Engineer: The target is a bacterial nucleotidyltransferase family protein.

Target sequence: MWECLYRFPALNLPAWYLGAGCVAQTIWNLAHDKVPGADILDYDLVYYDRDLSEARELDVSQAARALVADLAIELDVTNEARVHLWYPQRFGYRIQPYQSTEDAISTWPTTATAIGVRPSGRQLEVWAPFGTDDLFNLVVRPNRIQITPAICEAKVARWAARWPSLVTLGWEEGVGHPGLRRLDVPVGP

Starting minibinder: NRKVKIAKKLIKQIRKGLIKPSDAFDLIKLFLKFLEEDDDDDDEETEEVKEELKKLLKEIIKKS

Analyst: Nothing here is measured in a lab; structures and outcomes alike are computed predictions.

Engineer: Do the binder mutations Lys3 to Val, Phe25 to Asn and Leu27 to Phe tighten or loosen the modelled complex?

Analyst: They loosen it. Val3 loses lysine's hydrogen bond to target Thr132, and Asn25 gives up a faint contact with target Tyr6, although Phe27 reaches target Thr26. Their individual effects can't be separated.

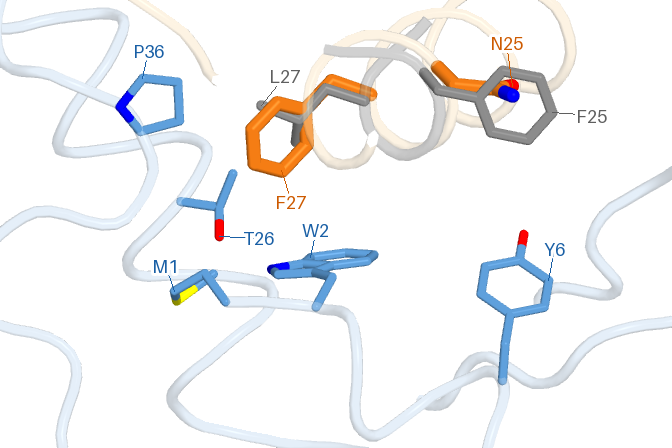
Leu27 to Phe and Phe25 to Asn near target Trp2, Tyr6, Thr26 and Pro36, with old side chains gray, new ones orange and target residues blue. Only one of the repeated predictions is pictured each time, with dashes for its possible hydrogen bonds; the text follows the consensus of the predictions, so the two can differ.

Engineer: Does Leu10 to Asp outperform the parent sequence?

Analyst: No, it is predicted to do far worse, with no reliable docking arrangement. Leu10, in the binder's first helix, rests against target Leu30, and a charge probably suits that greasy contact poorly.

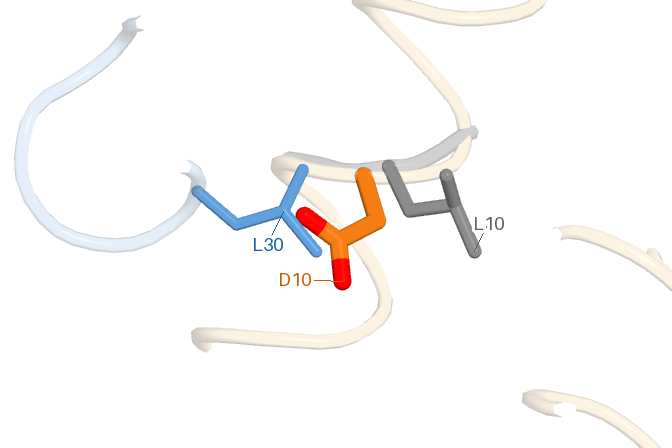
Leu10 to Asp, overlaid on the parent's pose, beside target Leu30.

Engineer: What verdict would you give Gln13 to Lys?

Analyst: Neutral; predicted binding is flat. Glutamine hydrogen-bonds to the backbone of target Lys34, while lysine bonds to that of target Asp33. One loop contact seems to replace another.

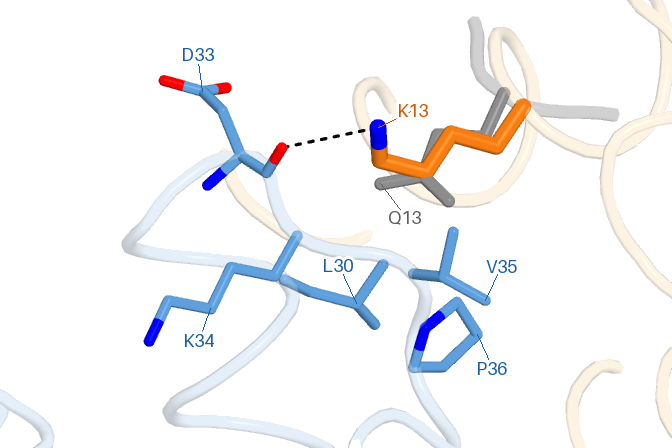
Gln13 to Lys beside target Leu30, Asp33 and Lys34.

Engineer: What's the predicted effect of Lys3 to Met?

Analyst: Negative. Methionine still lies against target Phe136 but lacks the amino group that bonds to target Thr132, a plausible cost in this setting.

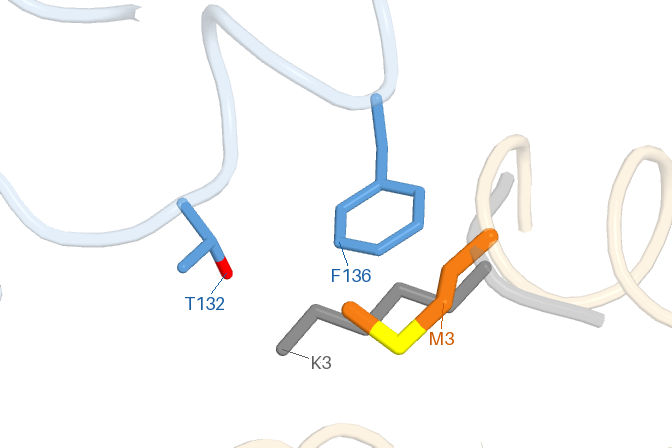
Lys3 to Met beside target Thr132 and Phe136.

Engineer: Does Leu27 to Asn tighten or loosen the modelled complex?

Analyst: It tightens it, and Asn27 joins the parent sequence. Both side chains meet target Trp2 and Pro36 from the second helix, so local contacts don't explain the gain. Elsewhere, binder Gln13 picks up target Val35.

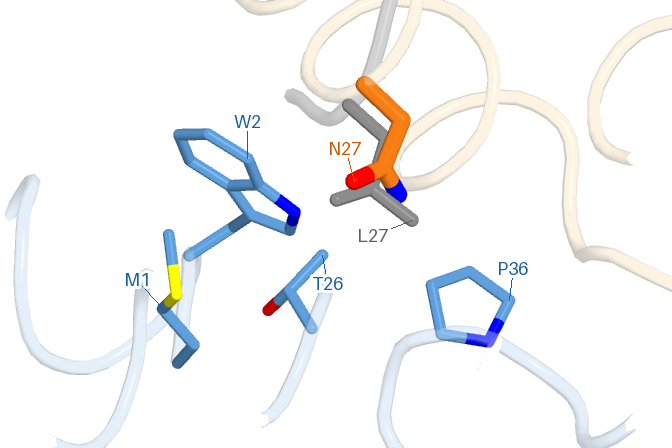
Leu27 to Asn beside target Trp2 and Pro36.

Engineer: Do Arg2 to Asn, Lys3 to Met and Asp39 to Arg together outperform the parent sequence?

Analyst: No, they are predicted to perform alike. Asn2 trades arginine's contacts with target Phe136 and Asn137 for a hydrogen bond to the latter. Met3 again loses target Thr132, and loop position 39 has no lasting target contact either way.

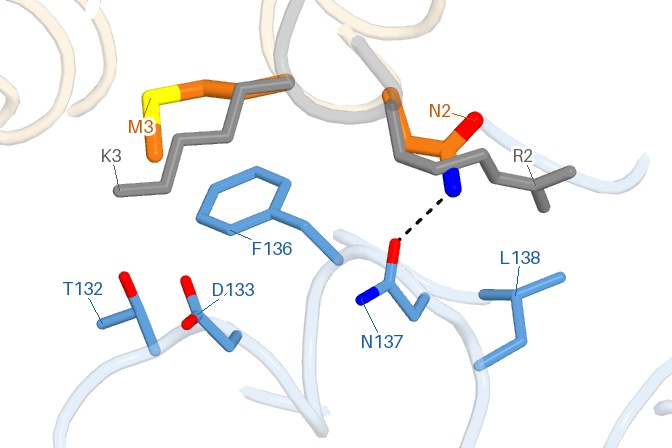
Arg2 to Asn and Lys3 to Met near target Thr132, Phe136 and Asn137.

Engineer: What's your verdict on Ser22 to Phe?

Analyst: Unfavourable; predicted binding goes down. Neither residue holds the target steadily, but binder Gln13 loses target Val35 and binder Asp26 loses its bond to target Tyr6. The bulky ring may act indirectly.

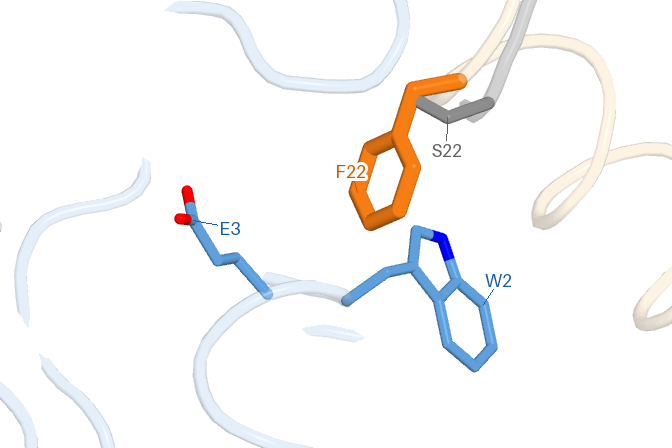
Ser22 to Phe near target Trp2 and Glu3.

Engineer: What effect does Lys29 to Asn have on predicted binding?

Analyst: Neutral. The shorter asparagine drops lysine's hydrogen bond to the backbone of target Arg122, suggesting that bond contributes little.

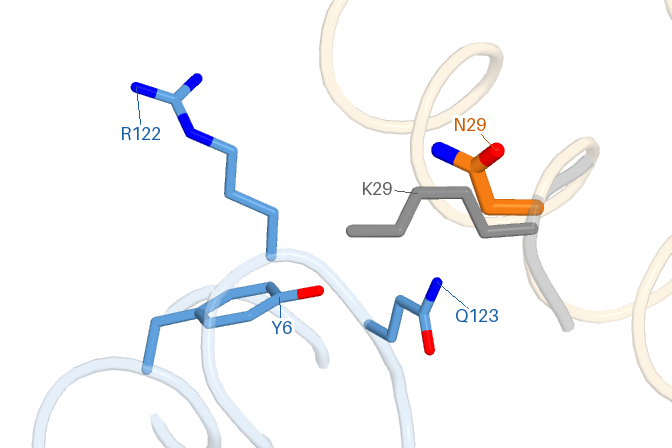
Lys29 to Asn near target Tyr6 and Arg122.

Engineer: Do Gln13 to Leu, Asp26 to Glu and Leu30 to Phe tighten or loosen the modelled complex?

Analyst: They loosen it. Leu13 cannot hydrogen-bond to target Lys34, Glu26 keeps target Trp2 and Tyr6, and Phe30 adds target Ile27. Binder Lys3, Lys9 and Lys29 also lose hydrogen bonds, so the group may disturb the wider fit.

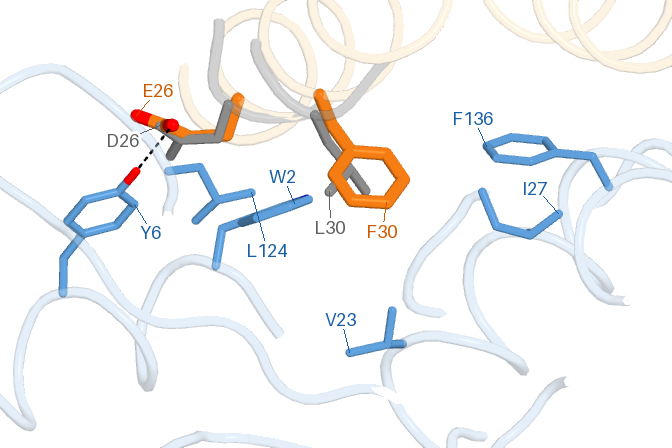
Leu30 to Phe and Asp26 to Glu near target Trp2, Tyr6, Ile27 and Leu124.

Engineer: Does a variant with Lys3 to Asn, Ile6 to Met and Leu18 to Tyr outperform the parent sequence?

Analyst: No, it is predicted to fall far short. Asn3 loses the bond to target Thr132, and Met6 loses target Ile27, part of the hydrophobic patch that branched isoleucine covers. Loop position 18 only grazes target Val35 either way. No single mutation can be blamed.

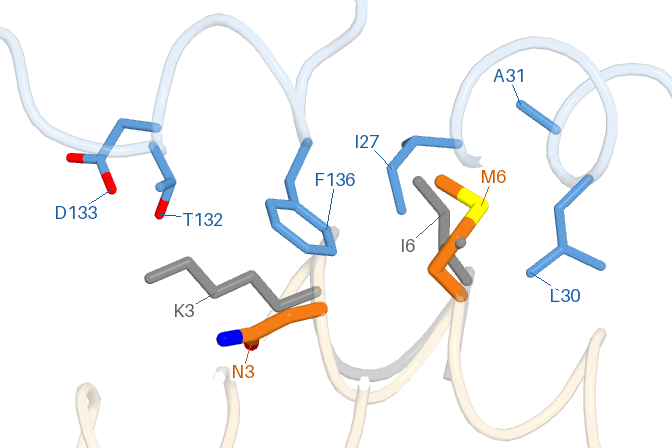
Ile6 to Met and Lys3 to Asn near target Ile27, Leu30, Thr132 and Phe136.

Engineer: How would you judge Lys33 to Gly, Phe34 to Ile and Glu37 to Phe?

Analyst: Favourable; predicted binding goes up, and all three are carried forward. Gly33 largely releases target Val126, while Phe37 covers it and target Ala128, where glutamate hardly reached. Ile34 keeps target Thr132 and Phe136 but leaves Val23. Binder Lys3 also gains a salt bridge to target Asp133. An aromatic ring plausibly suits this nonpolar surface, but the credit belongs to the group.

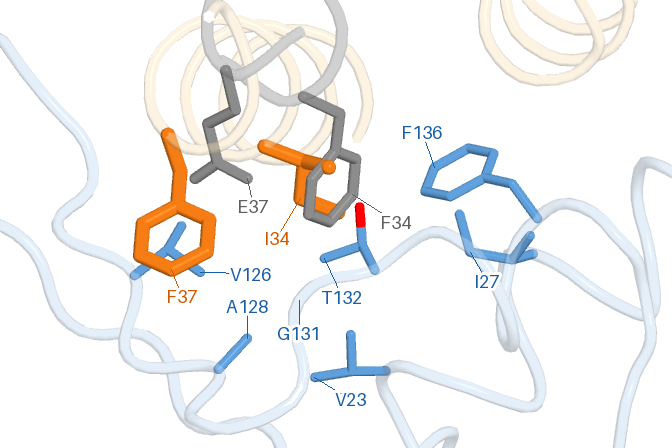
Phe34 to Ile and Glu37 to Phe near target Val126, Ala128, Thr132 and Phe136.

Engineer: What's the predicted effect of Lys29 to Asn in this new parent sequence?

Analyst: Neutral again. Lysine lies against target Tyr6 and bonds to the target Arg122 backbone, whereas asparagine only brushes them. These contacts appear dispensable.

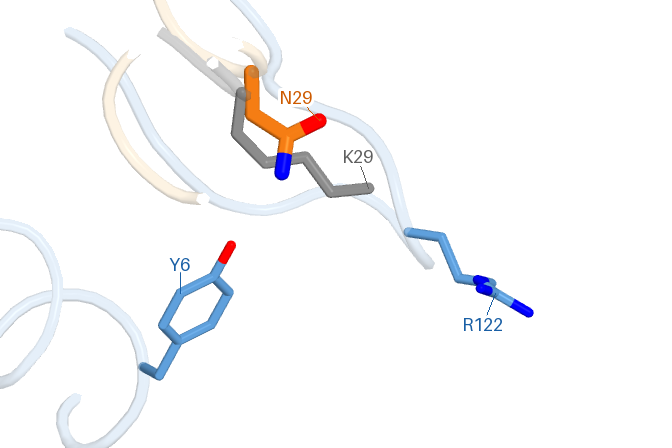
Lys29 to Asn beside target Tyr6 and Arg122.

Engineer: Do Arg2 to Asn, Lys3 to Met and Lys8 to Arg tighten or loosen the modelled complex?

Analyst: Neither; it holds about as well. Met3 gives up target Thr132 and Asp133, while Asn2 swaps target Phe136 for a hydrogen bond to Asn137, possibly compensating. Position 8 stays off the interface.

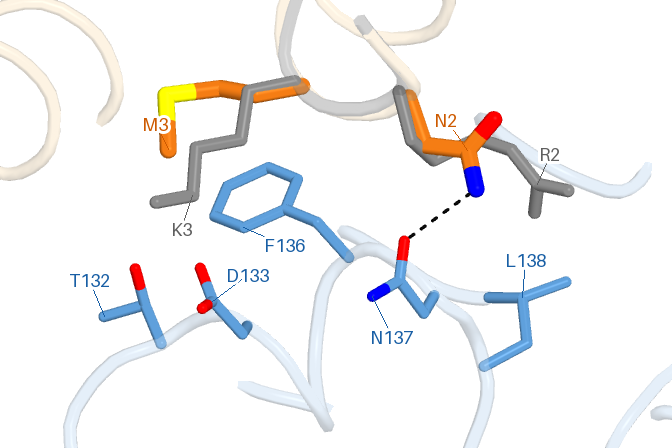
Lys3 to Met and Arg2 to Asn near target Thr132, Asp133, Phe136 and Asn137.

Engineer: Does Phe25 to Tyr outperform the parent sequence?

Analyst: No, the predictions are alike. Tyrosine loses phenylalanine's contact with target Tyr6, and binder Ser22 and Asp26 lose bonds to target Glu3, so this edge seems forgiving.

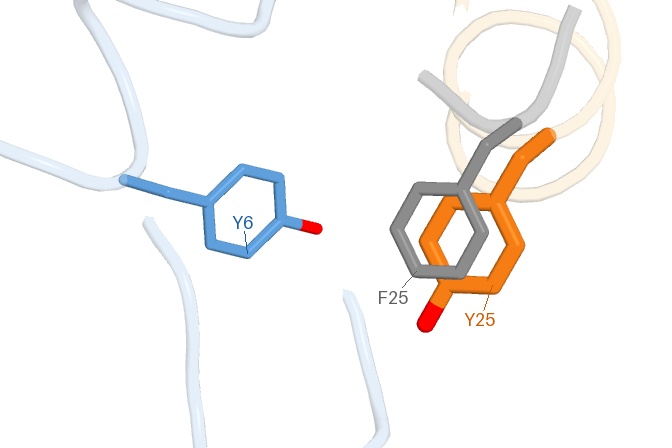
Phe25 to Tyr near target Tyr6.

Engineer: What verdict does Ile19 to Val get?

Analyst: Neutral; predicted binding is flat. Both sit on target Pro36 from the loop between the binder's helices, and the smaller branched side chain apparently suffices.

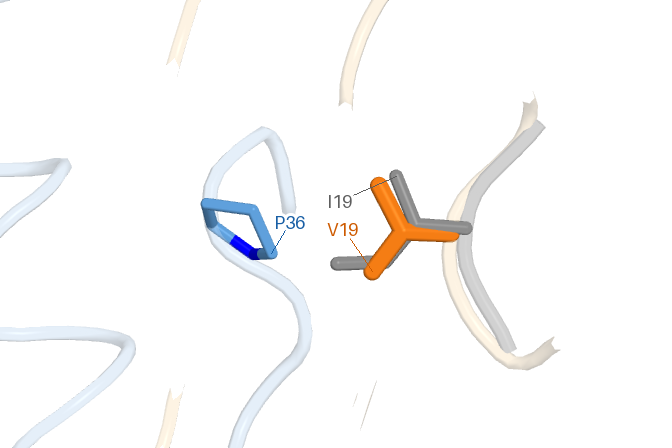
Ile19 to Val beside target Pro36.

Engineer: What does Gly33 to Asn do to predicted binding?

Analyst: It is strongly negative. Glycine only skims target Leu124 and Val126, whereas asparagine presses on Leu124 and bonds to its backbone. Yet binder Gln13, Ser22 and Phe25 lose contacts elsewhere. The added side chain may shift the binder, costing more than the bond repays.

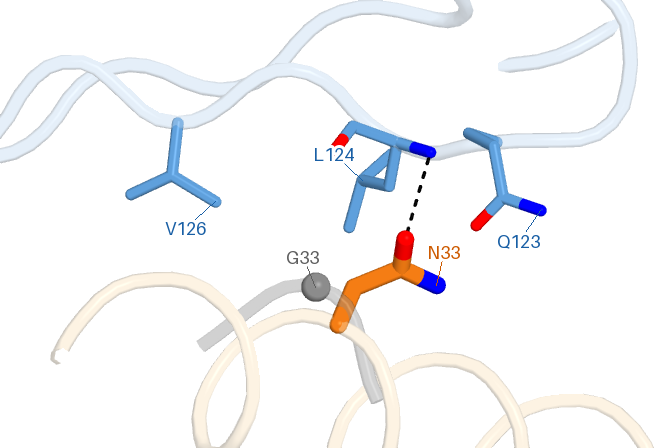
Gly33 to Asn beside target Leu124 and Val126.

Engineer: Do Arg2 to Tyr, Asp23 to Ala and Asn27 to Phe tighten or loosen the modelled complex?

Analyst: Neither. Tyr2 adds target Asn137, Ala23 removes a negative charge near target Glu3, and Phe27 adds target Trp2 and Thr26. Those look helpful, and the contacts don't explain the lack of gain.

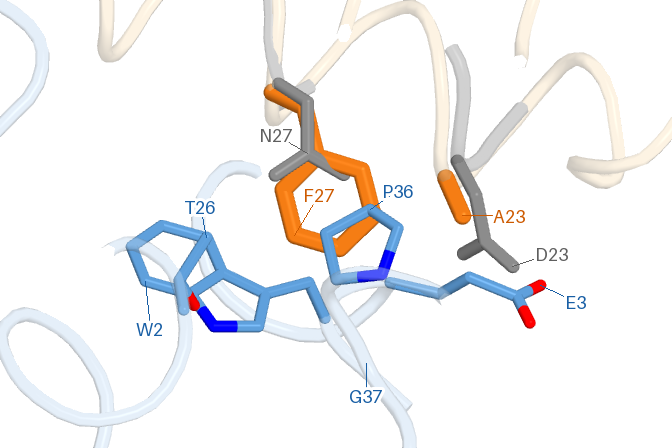
Asn27 to Phe and Asp23 to Ala near target Trp2, Glu3, Thr26 and Pro36.

Engineer: Do Lys3 to Met, Lys16 to Glu and Phe25 to Tyr together outperform the parent sequence?

Analyst: No, they are predicted to match it. Met3 loses target Thr132 and Asp133, Tyr25 loses target Tyr6, and position 16 makes no lasting target contact. The cost of replacing Lys3 seems to depend on the surrounding sequence.

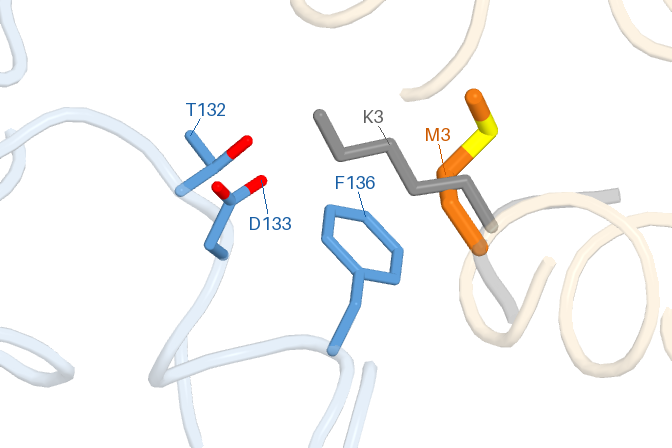
Lys3 to Met beside target Thr132, Asp133 and Phe136.

Engineer: Which design comes out best overall?

Analyst: The one carrying Leu27 to Asn, Lys33 to Gly, Phe34 to Ile and Glu37 to Phe. It is predicted to bind far better than the start, with a confidently modelled interface.

Final sequence: NRKVKIAKKLIKQIRKGLIKPSDAFDNIKLFLGILEFDDDDDDEETEEVKEELKKLLKEIIKKS

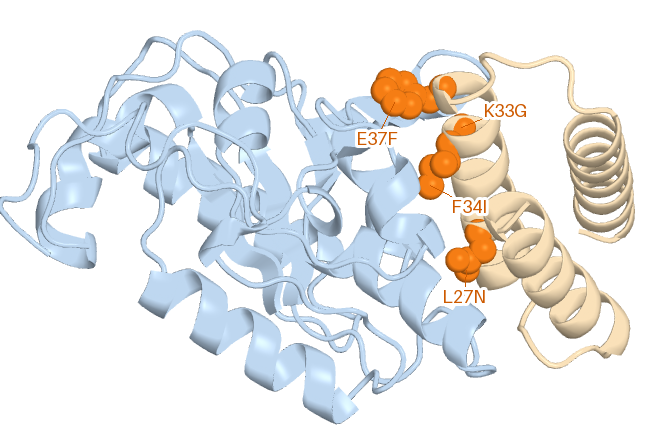
The whole final complex, with the target pale blue, the binder pale orange and side chains that differ from the start as orange spheres.

Engineer: What does this target want from a binder?

Analyst: The predictions favour a hydrophobic centre. Binder Ile6, Leu10 and Phe31 cover the patch formed by target Ile27, Leu30 and Phe136. Binder Leu30 meets target Trp2 and Leu124, and a branched residue at binder position 19 meets target Pro36. Along the second helix they favour Asn27, plus Gly33, Ile34 and Phe37 as a set, with the ring over target Val126 and Ala128.

Polar partners line the rim: binder Lys9 for target Asp33, Lys20 for target Glu3, and glutamine or lysine at position 13 for the target's loop backbone. Lysine is the safer choice at binder position 3, though methionine passes in some combinations. Binder positions 2, 25 and 29 appear tolerant.

The predictions argue against aspartate at binder position 10, phenylalanine at 22 and asparagine in place of Gly33. They also show that an extra contact can accompany weaker modelled binding, so judge each mutation by the fit of the whole interface.